Side-chain replacements in a minibinder against a bacterial E2 family protein E

The target is E2 family protein E from bacteria, possibly a single domain of it.

Target sequence: MVWDEWQRYRLAADRQALLQQFPGFDFFNPFGRTFVYGVYHSNTGHPYGIRIYLPAGYPDECPTTYVTEPLPLMGYTQPIVAYGTSHEMHTWASDREGWVKVCTYRPEMWSAAISIVKIVRKAMLWVTAYECHLQDGSPISRFLMDA

Starting binder sequence: MIDIIEFDNEEDFEKFIEVLDKARDIFKKLKKNKKEISEEELKKLLKKLLKKKGLPVTKEELDFLKRQARSYGIKVK

Structure prediction before any mutation:
Amino acid sequence: MVWDEWQRYRLAADRQALLQQFPGFDFFNPFGRTFVYGVYHSNTGHPYGIRIYLPAGYPDECPTTYVTEPLPLMGYTQPIVAYGTSHEMHTWASDREGWVKVCTYRPEMWSAAISIVKIVRKAMLWVTAYECHLQDGSPISRFLMDA
Amino acid sequence: MIDIIEFDNEEDFEKFIEVLDKARDIFKKLKKNKKEISEEELKKLLKKLLKKKGLPVTKEELDFLKRQARSYGIKVK
Repeated sequence: MVWDEWQRYRLAADRQALLQQFPGFDFFNPFGRTFVYGVYHSNTGHPYGIRIYLPAGYPDECPTTYVTEPLPLMGYTQPIVAYGTSHEMHTWASDREGWVKVCTYRPEMWSAAISIVKIVRKAMLWVTAYECHLQDGSPISRFLMDA
Repeated sequence: MIDIIEFDNEEDFEKFIEVLDKARDIFKKLKKNKKEISEEELKKLLKKLLKKKGLPVTKEELDFLKRQARSYGIKVK
């Protein structure tokens, strides 16, 4: 993947903000399929791998966000991917075996003004809600605030 | 884009994740025992973990892994 000059300025600004707020996260593969990755340590102390792929049209196009570790990500009674795509679980159909594709922004709600930091924060909130689901099987959406 | 890690393939990145996982276990033990680590000791540890997985040792990898130690609250001299 080759980023245009204006996209490289945006990625640099995003990276600066990312490292400032979440220094455990960083960009990877600037000349390949670029993504952001880091490990979120939840309030319960459990680690989660979060990976955010930047499409060629970024920032005009919405990134794709996954929880990639643990693999599989287990829900209350079954793997999260087995629940299917639903507003209740705030997930999309995953195109990667075992990875949970998290709904951070609907494409129609995305704008280039949204920082990569906000996507990371939304992924972290999803993981927190996921841990609440693990307590009693409640839908993940019950624990998320609507934007 | 300077100082950003580039991997040629998914396998190498997955090996890097395994390095990160092992480093995390070590950092948890250091924090539990309230033990400080010198910059030199940390660098040697991280180089060893990378080499054990057959990954090249680069400044970008070391910088990322060092930031993990600090996010766990490990005091680096």

Every structure and outcome described here is a computational prediction, and none is a laboratory measurement.

Where I5→V/E6→P/R24→Q/Y72→L is made in the starting binder, predicted affinity falls sharply. In the binder's N-terminal loop, E6 lies along target N29, P30 and F31 and hydrogen bonds to the backbone of F31 and G32, whereas proline only grazes P30. Binder V5 pairs its backbone with target F27 instead of N29, suggesting that the loop slips out of register. On the binder's helices, Q24 trades target P47 for V39, and L72 still touches target H41 but loses the hydrogen bond. The starting binder remains the working design.

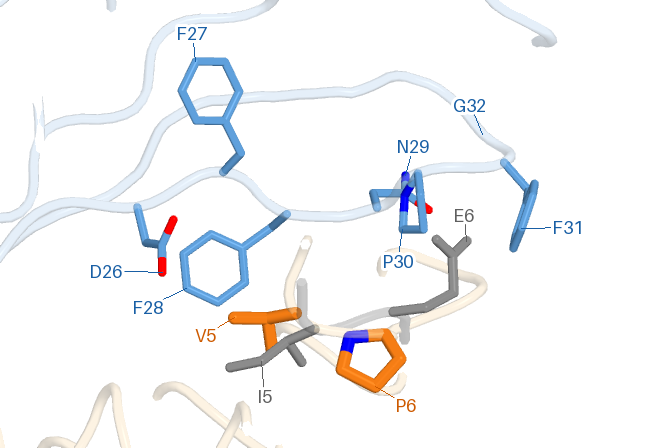
Binder I5→V/E6→P beside target D26 through G32, with old side chains in gray, new ones in orange and target residues in blue. Only one of the repeated predictions is pictured each time, with dashes for its possible hydrogen bonds; the description keeps to bonds found in a majority of the models.

With L20→M/Y72→I, predicted binding is essentially unchanged relative to the working design, which is retained. On the binder's first helix, the longer methionine settles against target Y37 and V39, which leucine only brushes. On the third, I72 gives up target H41. Either these contacts matter little or the gain and loss cancel.

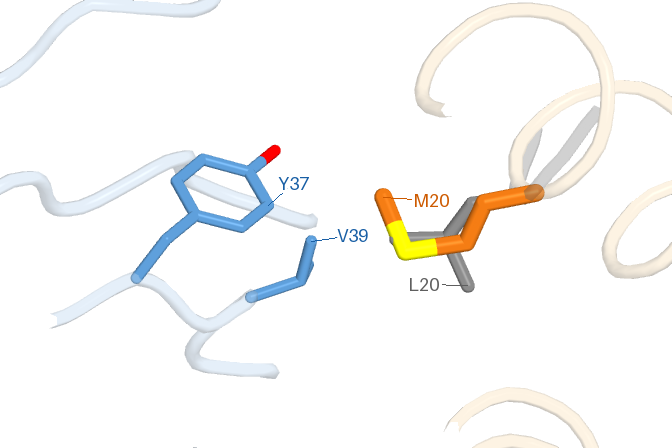
Binder L20→M with target Y37 and V39.

After I17→V/S71→V, predicted affinity improves. Binder V17, on the first helix, keeps isoleucine's contact with target Y37 but no longer reaches E69. On the third helix, S71 has no lasting partner, while valine meets target P23. A small nonpolar group suits a proline ring, although the two replacements cannot be credited separately. This variant becomes the working design.

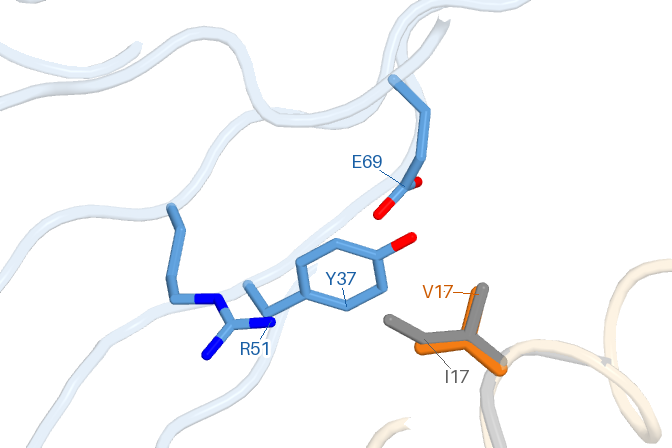
Binder I17→V with target Y37, R51 and E69.

The I2→E/E6→Q variant is set against the working design, and its modelled binding is about the same, so it is not adopted. Binder position 2 loses its backbone hydrogen bond to target R15. Glutamine, as long as glutamate, keeps binder position 6 against target N29, P30 and F31 and still bonds to the F31 backbone. The negative charge therefore appears dispensable.

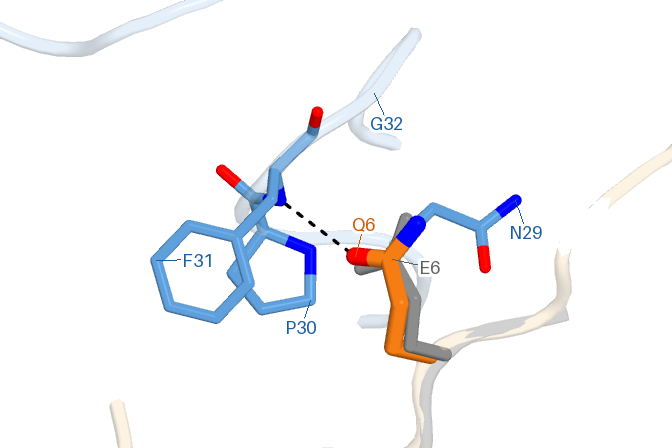
Binder E6→Q with target N29, P30, F31 and G32.

Where E6→D/R67→G is made, expected affinity drops steeply. Aspartate is one carbon shorter than glutamate and reaches neither target F31 nor G32. Binder R67, on the third helix, forms a salt bridge with target D26, rests against P23 and bonds to its backbone. Glycine does none of this and may also loosen the helix.

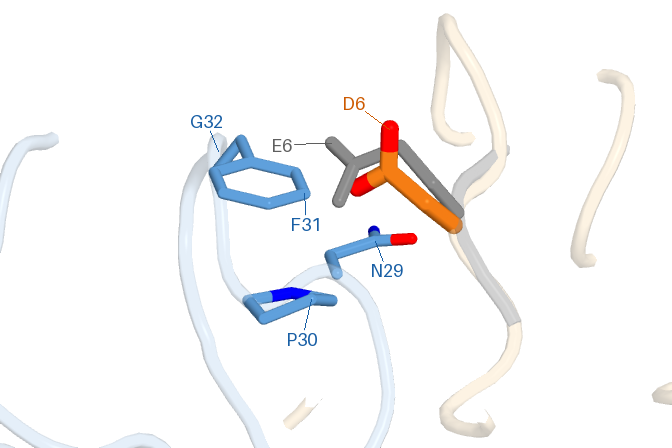
Binder E6→D with target N29, P30, F31 and G32.

For E6→Y/R67→I, predicted binding is greatly weakened relative to the working design. Binder Y6 stays against target N29 and P30 but misses F31 and the backbone hydrogen bonds. Binder I67 keeps the nonpolar contact with target P23 without arginine's polar interactions, and binder V71 loses P23. Hydrophobic bulk seems a poor substitute at one or both sites.

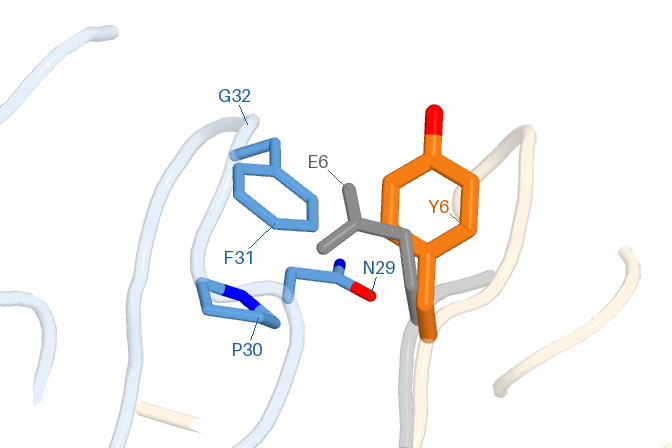
Binder E6→Y with target N29, P30, F31 and G32.

After E6→Q/E10→I/F13→V/V17→N, computed affinity is much reduced. Binder Q6 behaves as before, which points to the three replacements on the first helix. Binder F13 covers target F28, F35, Y37 and R51, whereas valine merely skims R51. Binder N17 leaves target Y37, the salt bridges from binder E10 and E14 to target R51 disappear, and the pose shifts. The helix has probably lost its hold on this largely aromatic surface.

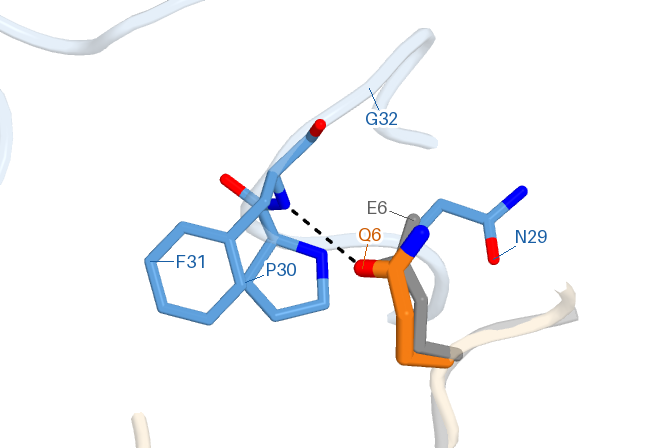
Binder E6→Q with target N29, P30, F31 and G32.

The I2→L/E6→S/F64→L/V71→I variant is compared with the working design, and its predicted binding is inferior. Binder S6 is too short to do more than brush target N29 and P30, and L2 loses the backbone bond to target R15. On the binder's third helix, F64 spans target D26 and F28, but leucine reaches only F28, while I71 preserves the contact with target P23. Lost reach at positions 6 and 64 is a plausible cause.

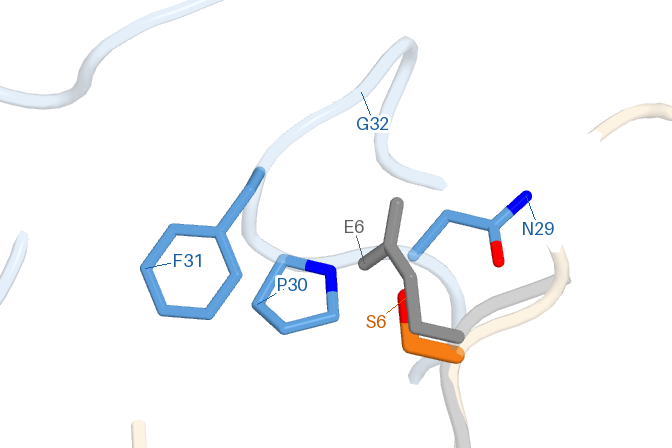
Binder E6→S with target N29, P30, F31 and G32.

Where I4→L/F13→Q is made, predicted affinity falls a long way. In the binder's loop, I4 nestles among target R15, F27, F28 and P30, while the differently branched leucine touches F27 and N29. Binder Q13 retains only target F35, and the salt bridges to R51 are lost. Both of these nonpolar anchors are disturbed, so neither can be blamed alone.

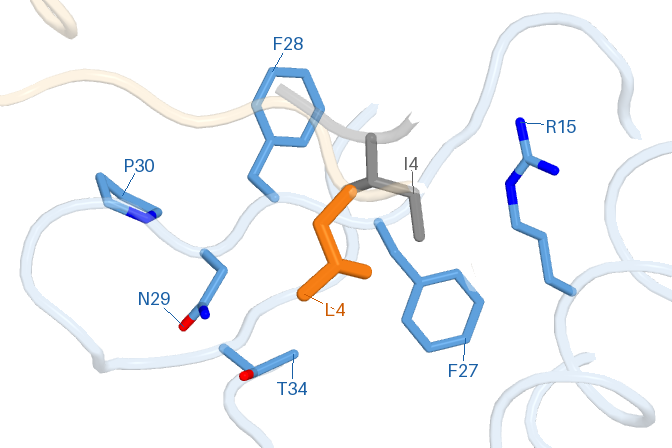
Binder I4→L with target R15, F27, F28, N29, P30 and T34.

With D3→Q/I4→E/Q68→K/V71→T, predicted binding is severely weakened, and the binder cannot be placed reliably on the target. In the working design, binder D3 bonds through its backbone to target R15, Q68 bonds to the backbone of target G24, and V71 meets target P23. A charge in the mostly nonpolar site of binder I4 is a likely liability, but there are no dependable new contacts to confirm it.

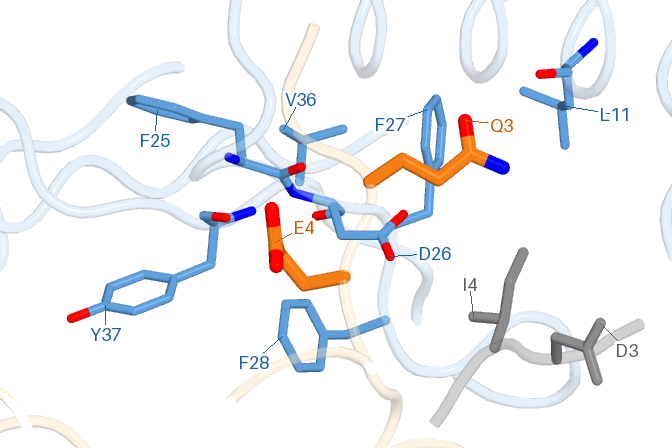
Binder I4→E/D3→Q, with the variant overlaid on the earlier design's pose, near target L11, F25 through F28, V36 and Y37.

After F7→N/R24→Y/F64→M/R67→E, modelled affinity is reduced and the binder docks differently. Binder N7 and M64 lose the phenylalanines' contacts with target F28. Binder E67 reverses the charge that paired with target D26 and only glances off F28 and Y37, while binder Y24 moves from target V39 to a hydrogen bond with the N29 backbone. Fewer aromatic contacts and repulsion from D26 could both disfavor the original arrangement.

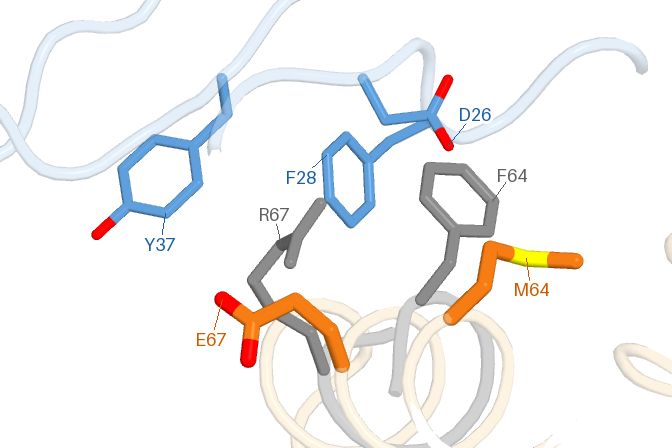
Binder R67→E/F64→M, with the old binder overlaid on the new pose, near target D26, F28 and Y37.

The E10→M/Q68→S variant is set against the working design, and its predicted binding is indistinguishable, so it is not kept. Binder position 10 exchanges a salt bridge with target R51 for nonpolar contact with F35, and the shorter binder S68 no longer reaches target G24. Neither polar interaction seems essential.

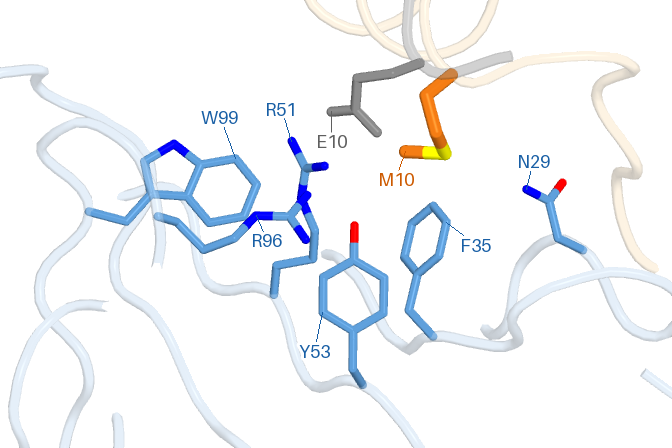
Binder E10→M with target N29, F35, R51, Y53, R96 and W99.

Where I2→E/I5→V/E6→Q/V76→I is made, predicted affinity climbs, and this variant becomes the working design. Binder V5 keeps the contact with target F28 and the backbone pairing with N29, Q6 bonds to the backbone of target F31, and E2 just brushes target R15. Binder E10 exchanges target R51 for a hydrogen bond to Y53. Since I2→E/E6→Q alone made little difference, the gain probably involves I5→V or V76→I. The contacts do not explain it, as position 76, in the binder's C-terminal loop, has no lasting partner before or after.

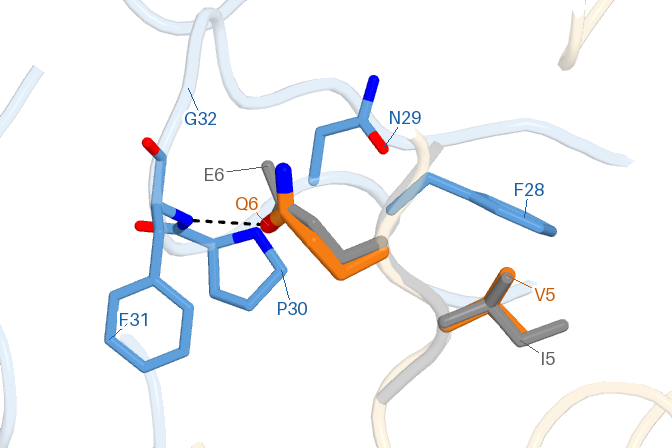
Binder E6→Q/I5→V with target F28, N29, P30, F31 and G32.

For E10→Y/F64→Y, predicted binding is far weaker than that of the working design. Binder E10 gives up its hydrogen bond to target Y53 and its salt bridge with R96. The binder adopts another pose, with Y10 against target Q21 and F22, and Y64 against target L125 and M145 instead of D26 and F28. The larger ring at 10 or the added hydroxyl at 64 may not fit the original site.

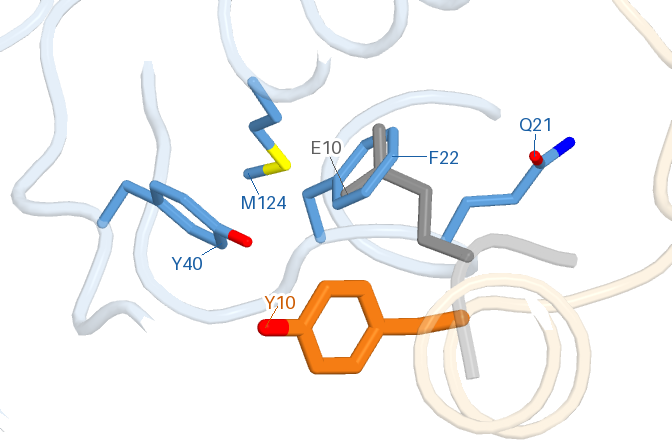
Binder E10→Y, with the old binder overlaid on the new pose, near target Q21, F22, Y40 and M124.

After Q6→L/F7→Y, expected affinity is greatly reduced. Leucine has no polar tip to bond with the backbone of target F31 and touches only P30. Binder Y7 contacts target F28 but loses the backbone bond to N29, and binder I4 parts from target R15. The loop appears to loosen along its length.

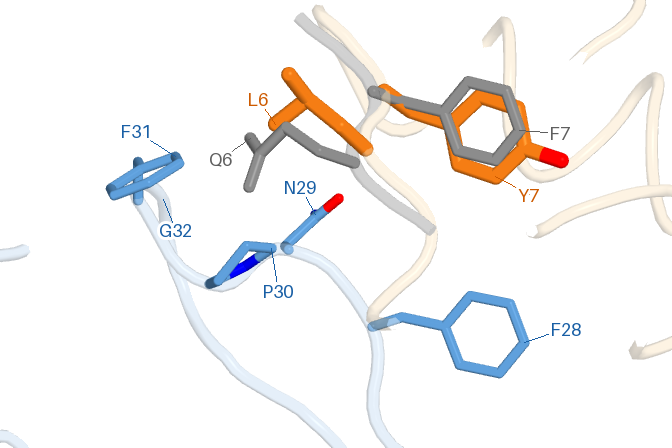
Binder Q6→L/F7→Y with target F28, N29, P30, F31 and G32.

The I4→W/E10→V/F13→Y/Q68→L variant is compared with the working design, and its predicted binding is far inferior, with no trustworthy placement of the binder. Binder V10 and L68 cannot form the side-chain hydrogen bonds to target Y53 and G24. The larger binder W4 and Y13 may crowd their sites on either side of target F28, although this is conjecture without a pose.

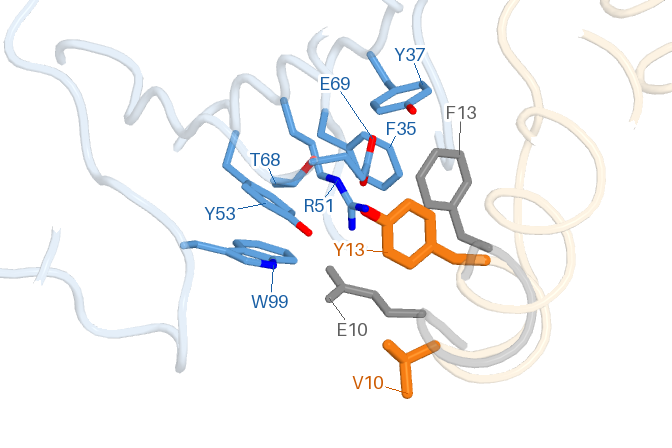
Binder F13→Y/E10→V, with the variant overlaid on the earlier design's pose, near target F35, Y37, R51, Y53, T68, E69 and W99.

Where Q6→F/V17→H is made, predicted affinity drops heavily. Binder F6 covers target N29, P30 and F31 as glutamine does, but lacks the hydrogen bond. Binder H17 gains hydrogen bonds to target Y37 and E69, while binder D21 comes near the like-charged E69. The new bonds evidently do not offset the costs, which may include burying a polar ring.

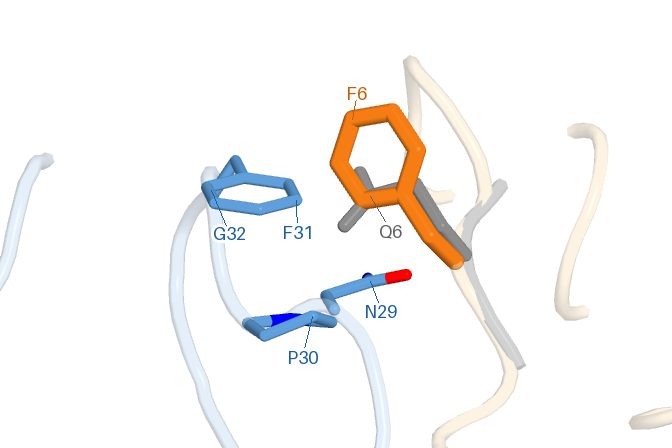
Binder Q6→F with target N29, P30, F31 and G32.

With F7→Y/F64→T, predicted binding is weakened relative to the working design. Binder Y7 keeps its backbone bond to target N29, but the small T64 scarcely reaches target D26 and F28, and binder R67 loses its bond to the backbone of target P23. Removal of the ring at 64 is the more apparent cause, though it is not tested alone.

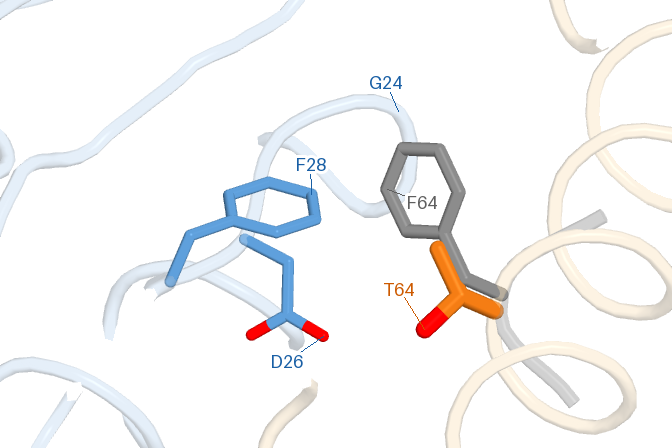
Binder F64→T with target G24, D26 and F28.

The best design overall carries I2→E/I5→V/E6→Q/I17→V/S71→V/V76→I. It is predicted to bind far better than the starting binder, and its interface is modelled with confidence.

Final binder sequence: MEDIVQFDNEEDFEKFVEVLDKARDIFKKLKKNKKEISEEELKKLLKKLLKKKGLPVTKEELDFLKRQARVYGIKIK

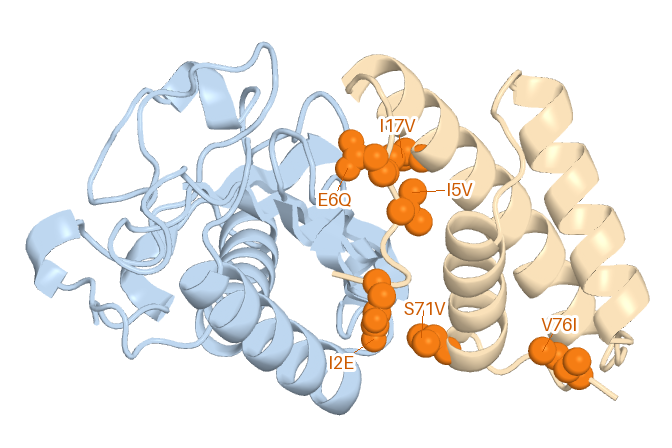
The whole final complex, with the target in pale blue, the binder in pale orange and side chains that differ from the start as orange spheres.

The predictions favor a binder that surrounds target F28 with nonpolar side chains and follows the neighboring loop. Binder positions 4, 13 and 64 appear to carry much of the interface, with isoleucine at 4 and phenylalanine at the other two. Position 5 should keep its backbone paired with target N29, and position 6 is best filled by glutamine or glutamate, long and polar enough to bond to the backbone of target F31. Arginine is favored at binder 67, facing target D26 and P23, and valine at 17 and 71, against target Y37 and P23. Binder positions 2, 10, 68 and 72 tolerate some change.

The predictions disfavor short, rigid or hydrophobic residues at binder position 6, polar ones at 17, loss of the positive charge at 67, and resizing or reshaping the anchors at 4, 13 and 64. Because every variant combines replacements, these preferences are inferred from recurring patterns and are not established for any single position.